Biochemist: Let's start with the two sequences. The target is 50S ribosomal protein L30 from Candidatus Woesearchaeota, possibly just one domain of it, and the binder is a 79-residue minibinder.
Target sequence: MAKKQKAQDQQVVGEDSTLKELRQKITDNKVVLGTERVLKALREQAVERVLVARNCPDQIRNDLVHYAALVNIPIITLGLNNEELGVFCKKNFFVSVLATQ
Starting binder sequence: SEKEKEELMQIMKDLAIKIAEAKAKYPDAEDLLDELKDQLEDAQWALQQAGDEERYIKLIRKQLKDLIEKFEKFLEKYQ

The two are predicted to dock like this:
């Protein structure tokens, strides 16, 4: 079927329990935004999970995968793009990379 | 337009240099300056993906203006 997939309800990209947990972490002020700050937090082993936007650049995603694997931290690709993720974080800037703590 | 995107890219590159210089000069402000650097990098990535969408370019311009204002306020405070 070539019908366009509408994210009407529960197939909204990446909005299930992962986004609910992220929303709680945002409320608790336990998120780090931005690639450099996330890489720094990974090096300090102060990260629970790394989350990236759907359109995060491949080179950045690959760097994050490499460093997160060294410290056994999972990476989750969200269904949100960088604009939507920025809005989800209640920021007036784009967000491609974040980490929960 | 392409000329508008090139202009914004140049402004972003100039700001990135100034932020890097500030990081070297004010090591105690590294966390704040890294926040600005990361926000600037995300704006740069967004501009590379923007194509010709005027709405998206306007959002990026507003973000860049806000970043410049944040950086200028930092400089006033740190003397």
């Amino acid at each position: 079927m070539a019908k366009k997939q509408k994210a009407q309800d529960q197939q909204v990209v990446g909005e299930d329990s992962t986004l609910k947990e992220l929303r709680q972490k945002i409320t608790d002020n336990k998120v780090v935004l931005g690639t450099e700050r996330v890489l720094k937090a990974l090096r300090e082993q102060a990260v629970e999970r790394v989350l990236v936007a759907r359109n995060c650049p491949d080179q950045i995603r690959n760097d994050l995968v490499h460093y997160a694997a060294l410290v056994n931290i999972p990476i989750i690709t969200l269904g949100l793009n960088n604009e939507e993720l920025g809005v989800f974080c209640k920021k007036n800037f784009f967000v491609s990379v974040l980490a929960t703590q | 337009s392409e000329k508008e995107k090139e202009e914004l890219m140049q402004i972003m590159k100039d700001l990135a240099i100034k932020i890097a210089e500030a990081k070297a000069k004010y090591p105690d402000a590294e966390d704040l300056l890294d926040e600005l650097k990361d926000q600037l990098e995300d704006a740069q990535w967004a501009l590379q993906q923007a194509g010709d969408e005027e709405r998206y370019i306007k959002l990026i311009r507003k973000q860049l203006k806000d970043l410049i204002e944040k950086f200028e306020k930092f400089l006033e405070k740190y003397q």
What does the site look like?

Structural biologist: Binder helices 2 and 3 cover it. Helix 2 runs past target residues G34, T35, E36, R37 and K40, a strongly charged stretch. Further along, both helices meet target F93 and F94, with target P57, I60, N82, E83 and S96 nearby. Nothing here is measured in a lab: the structures are computed, and each effect is called from a structure prediction model's score for the interface. Whether any of these designs really binds is unknown.

Biochemist: Does the D to N substitution at position 38, on helix 2, compromise recognition of the target?

Structural biologist: Yes, recognition is predicted to be badly compromised, so the parent stays. In the parent, binder D38 packs against target G34, T35 and E36, and its side chain hydrogen-bonds to the backbone of E36 and R37. The mutant has no reliable modelled placement for N38. Asparagine is close in size and still polar, so the lost negative charge is the likely problem, with basic R37 close by.

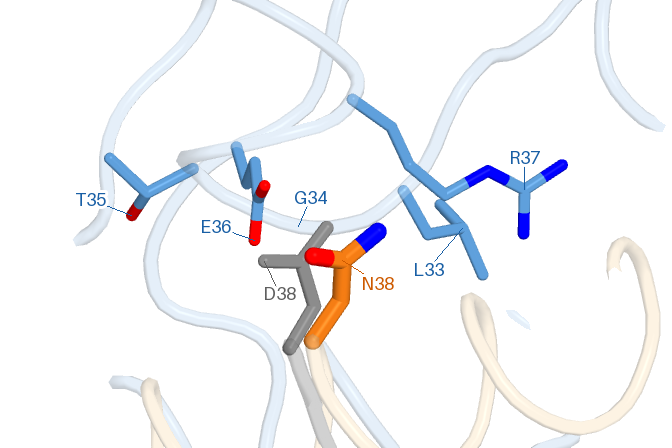
D to N at position 38, with the old side chain gray, the new one orange and target residues L33, G34, T35, E36 and R37 blue. Only one of the repeated predictions is pictured each time, with dashes for its possible hydrogen bonds; only those that persist from model to model count as bonds in the text.

Biochemist: I need a binder at least as good as the parent. Does Y at position 38 clear that bar?

Structural biologist: No, the D38Y mutant is predicted to fall far short, and the parent is kept. The same D38 contacts are at stake, and again the new side chain can't be placed with confidence. Tyrosine also lacks the charge, and it is much bulkier, which probably doesn't help beside G34 and T35.

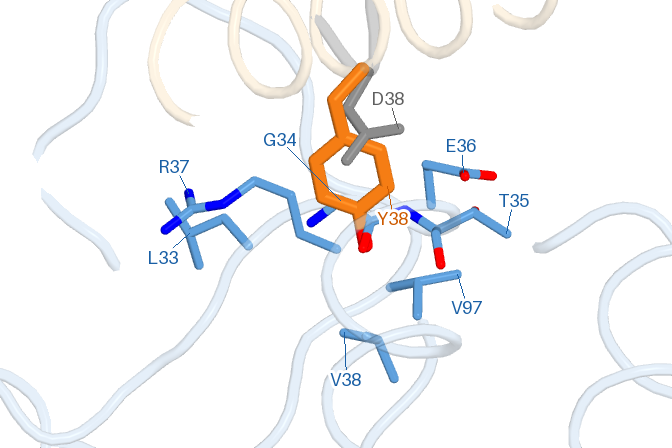
D to Y at position 38, laid onto the earlier design's pose, with target residues L33, G34, T35, E36, R37, V38 and V97.

Biochemist: Move to helix 3. What is the expected binding outcome of Y to K at position 56, relative to the parent?

Structural biologist: Likely improved, so this mutant becomes the parent. Y56 hydrogen-bonds to target N82 and packs on E83 and F94; K56 only grazes E83 and F94. Contact is lost, then, but a positive charge now sits near acidic E83, which may be what helps. Elsewhere, binder L59 now packs on F94, while D34 loses its salt bridge with K40.

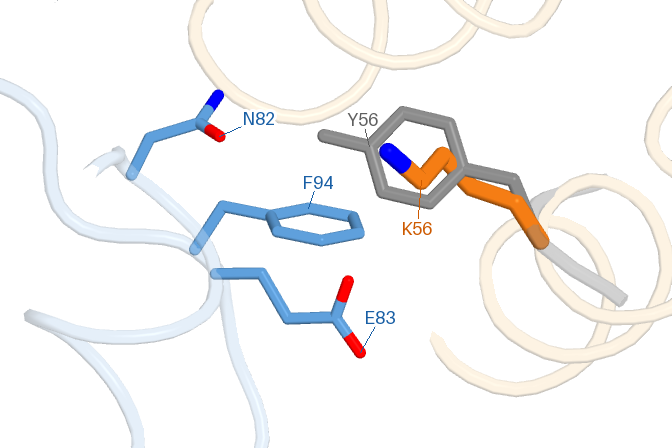
Y to K at position 56, with target residues N82, E83 and F94.

Biochemist: Does Q to Y at position 63, also on helix 3, compromise recognition?

Structural biologist: Yes, severely, according to the prediction; the parent is unchanged. Q63 packs on target N92, F93 and F94 and its side chain hydrogen-bonds to the backbone of N92. Y63 still packs on the two phenylalanines but loses both contacts with N92. In this background, the added aromatic surface apparently doesn't make up for that polar contact.

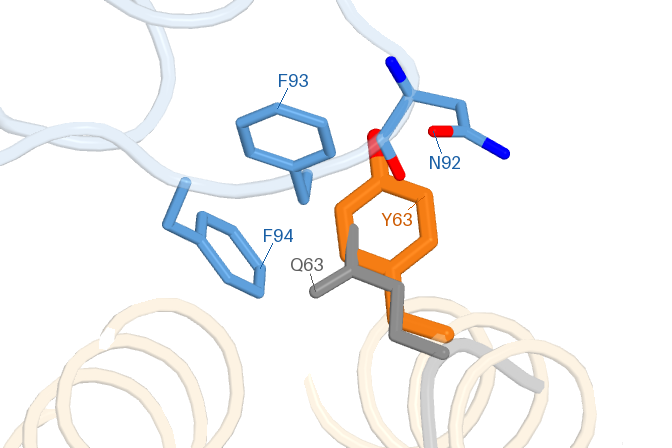
Q to Y at position 63, with target residues N92, F93 and F94.

Biochemist: Back to position 56, now K to E. Does that mutant at least match the parent?

Structural biologist: No, it is predicted to fall short, and K56 stays. The lysine's light contact with target E83 and F94 disappears, and E56 touches nothing consistently. A glutamate here would bring a negative charge towards E83, so repulsion is a reasonable explanation.

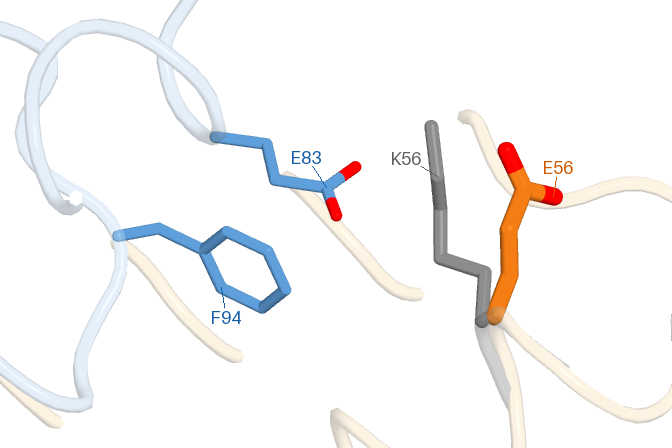
K to E at position 56, with target residues E83 and F94.

Biochemist: And the expected outcome of W to D at position 45, on helix 2?

Structural biologist: Likely comparable to the parent, which is retained. W45 packs on target P57, and the much smaller D45 still does. Binder Q49 also gains hydrogen bonds to N82 and to the backbone of N55. Those may offset the lost aromatic surface.

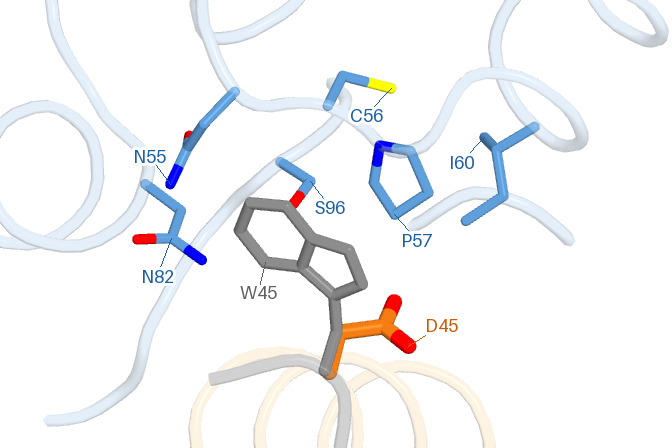
W to D at position 45, with target residues N55, C56, P57, I60, N82 and S96.

Biochemist: Does D to L at position 38 compromise recognition?

Structural biologist: Yes, and by a wide margin in the prediction, so D38 remains. In this parent its side chain hydrogen-bonds to the backbone of T35, E36 and R37. Leucine is of similar size but can neither form those bonds nor carry charge, and its modelled position is unreliable.

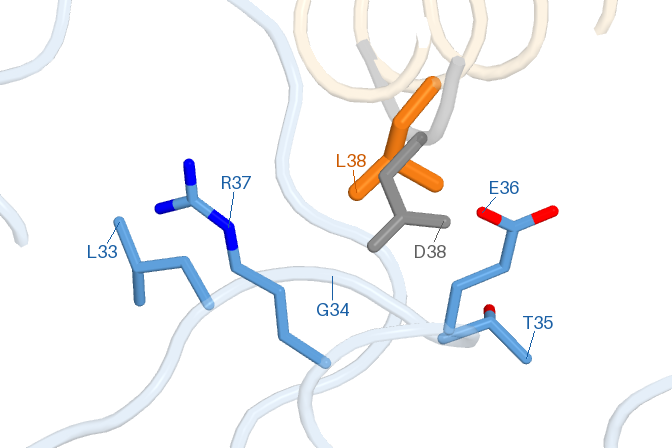
D to L at position 38, with target residues L33, G34, T35, E36 and R37.

Biochemist: D to N at position 38 was tried before K56 came in. In the current parent, does it clear the bar?

Structural biologist: No, it is again predicted to fall far short, and the parent stands. N38 has no dependable placement here either. The new background doesn't rescue it, which fits a need for the aspartate's charge.

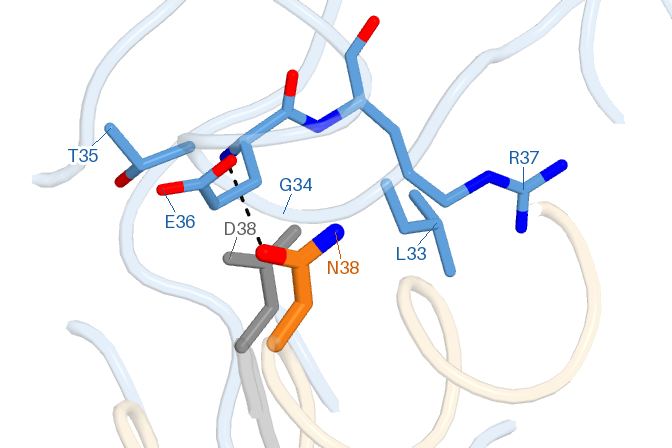
D to N at position 38 in the newer parent, with target residues L33, G34, T35, E36 and R37.

Biochemist: Now three substitutions together on helix 3: R to Y at 55, K to Y at 56 and L to F at 59. What is expected?

Structural biologist: Likely much impaired, so none is carried forward. Y55 loses R55's salt bridge with target E83. Y56 packs on E83 and F94, and F59 keeps L59's packing on F94, but binder Q63 no longer packs there. Removing two positive charges near E83 is a plausible cause, though the trial can't separate the three changes.

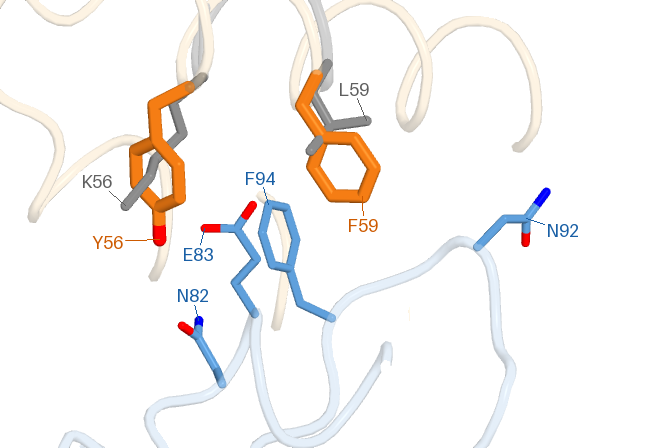
K to Y at position 56 and L to F at position 59, with target residues N82, E83, N92 and F94.

Biochemist: Does W to G at position 45 compromise recognition?

Structural biologist: Yes, it is predicted to be worse, and W45 stays. Glycine has no side chain to reach target P57, so that packing vanishes. Q49 gains a hydrogen bond to the backbone of N55, but evidently that isn't enough. Aspartate, which kept the P57 contact, held level.

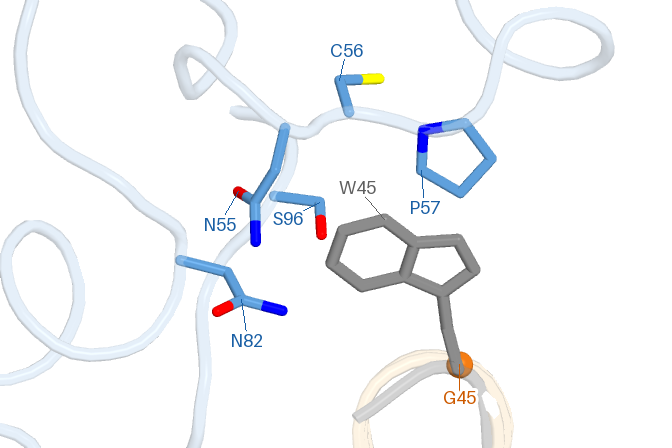
W to G at position 45, with target residues N55, C56, P57, N82 and S96.

Biochemist: Does E to Q at position 41, on helix 2, give a binder at least as good as the parent?

Structural biologist: Yes, and it is predicted to surpass it, so Q41 is carried forward. E41 has no steady target contact, and Q41 only brushes T35. Elsewhere, E35 now packs on and salt-bridges R37, and Q49 hydrogen-bonds to the backbone of N55. Why a neutral side chain at 41 would bring this about isn't clear from the contacts.

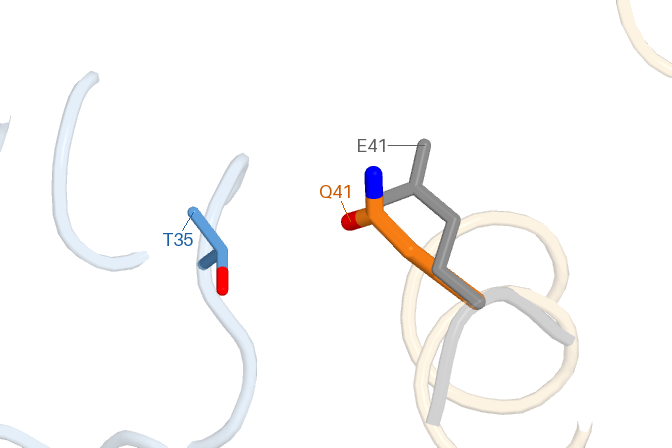
E to Q at position 41, with target residue T35.

Biochemist: What is the expected outcome of L to F at position 36, also on helix 2?

Structural biologist: Likely improved, and F36 joins the parent. Neither side chain steadily touches the target. The one contact gained is a hydrogen bond from Q49 to N82, so the contacts don't really explain the gain. An effect within the binder itself is possible, but that is a guess.

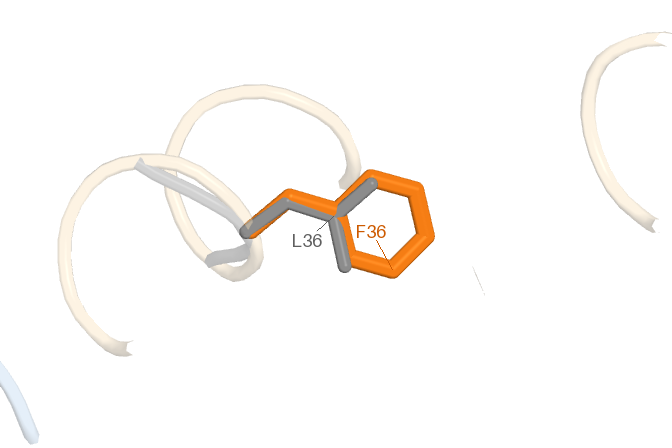
L to F at position 36, with no target residue close enough to be drawn.

Biochemist: Another triple: E to D at 35, K to E at 37 and L to V at 59. Does it compromise recognition?

Structural biologist: Yes, the prediction is worse, and the parent is kept. D35 preserves the packing and salt bridge with target R37, and V59 still packs on F94. E37, however, loses K37's salt bridge with E36. Putting an acid near E36 is the likeliest culprit, but no single change is isolated.

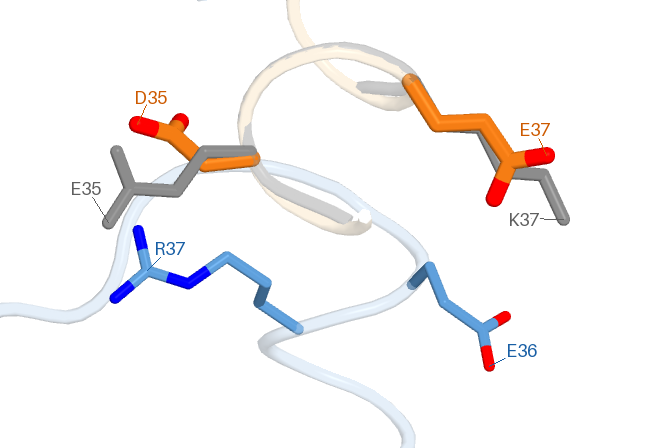
E to D at position 35 and K to E at position 37, with target residues E36 and R37.

Biochemist: Next, Q to V at 39, A to W at 46 and I to N at 60 together. Does this mutant match the parent?

Structural biologist: No, it is predicted to fall far short, and the parent remains. Q39 packs on target F93, while A46 and I60 pack on F94. None of the three replacements has a trustworthy position. A bulky tryptophan and a polar asparagine both look ill-suited beside F94, but the blame can't be divided.

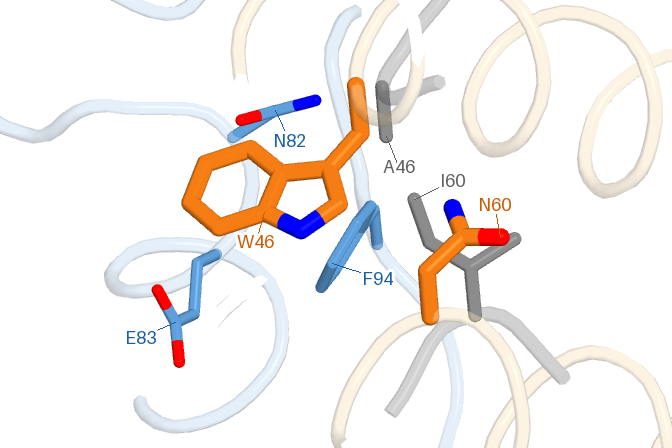
A to W at position 46 and I to N at position 60, with target residues N82, E83 and F94.

Biochemist: And A to L at 43, Q to Y at 63 and Y to N at 78, made together?

Structural biologist: Likely improved, so all three are carried forward. L43 packs on target F94, which A43 only grazed. Y63 loses Q63's hydrogen bond to the backbone of N92 but still packs on N92, F93 and F94. Position 78 has no steady contact before or after. K56 now salt-bridges E83, while Q49 loses its bond to N82. Extra nonpolar surface around F94 may be the benefit; the individual shares are unknown.

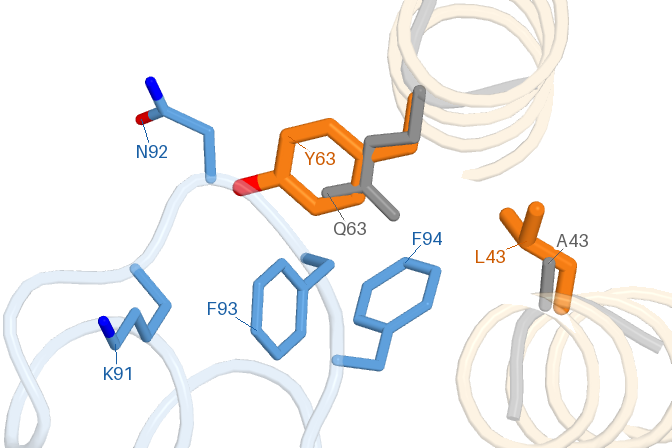
Q to Y at position 63 and A to L at position 43, with target residues K91, N92, F93 and F94.

Biochemist: Does D to N at position 42, on helix 2, compromise recognition?

Structural biologist: Yes, heavily, by prediction, and D42 stays. D42 packs on target F94, V95 and S96, and its side chain hydrogen-bonds to S96, backbone included. N42 keeps a bond to S96 and gains one to the backbone of F94, but loses the S96 backbone bond and the packing on V95 and S96. The neutral amide seems a poor stand-in for the carboxylate.

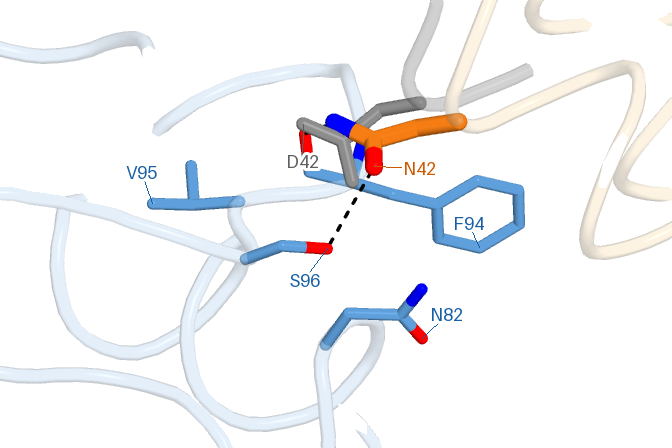
D to N at position 42, with target residues N82, F94, V95 and S96.

Biochemist: What about L to M at position 43, relative to the parent?

Structural biologist: Likely comparable, so L43 is kept. M43 packs on target F94 just as L43 does, and D66 gains a hydrogen bond to N92. Both side chains are nonpolar and similar in size, which probably explains the tie.

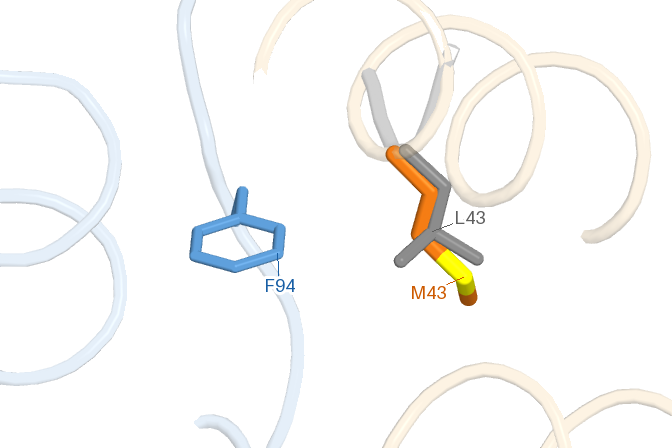
L to M at position 43, with target residue F94.

Biochemist: So which design is the overall best?

Structural biologist: The parent carrying L36F, E41Q, A43L, Y56K, Q63Y and Y78N. It is predicted to be far better than the starting design, with a confidently modelled interface.
Final binder sequence: SEKEKEELMQIMKDLAIKIAEAKAKYPDAEDLLDEFKDQLQDLQWALQQAGDEERKIKLIRKYLKDLIEKFEKFLEKNQ

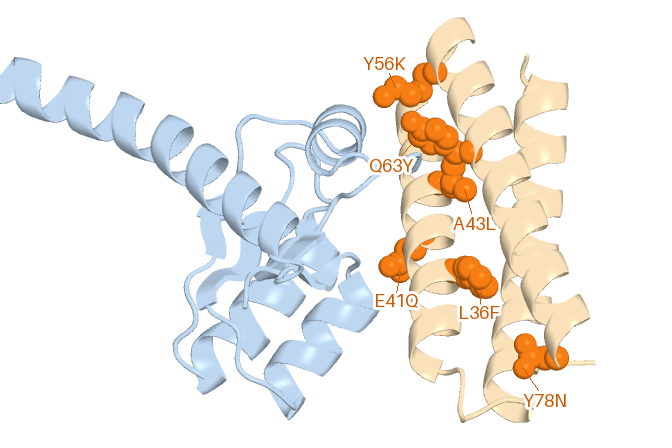
The whole final complex, target pale blue and binder pale orange, with the side chains that differ from the start as orange spheres.

Biochemist: What does this target want from a binder?

Structural biologist: The predictions favor aspartate at binder positions 38 and 42. D38 meets the backbone of target T35, E36 and R37, and every replacement tried there fails badly; D42 meets S96, and even asparagine fails. Near acidic E83, they favor lysine at 56 over glutamate, with R55 as a second basic partner, though R55 was only changed within a triple.

Around F94, nonpolar side chains suit positions 43, 46, 59 and 60. Leucine and methionine look equivalent at 43; the evidence at the other three comes only from combined changes. Position 45 tolerates aspartate but not glycine, so keeping contact with P57 seems to matter more than keeping an aromatic. Tyrosine at 63 depends on context: harmful alone, acceptable alongside L43 and N78.

Avoid neutralizing D38 or D42, or placing an acid at 56. Be wary of an acid at 37, facing E36, though that too was tested only in company. The gains at 36 and 41 are worth keeping, but the contacts give no firm rule for them.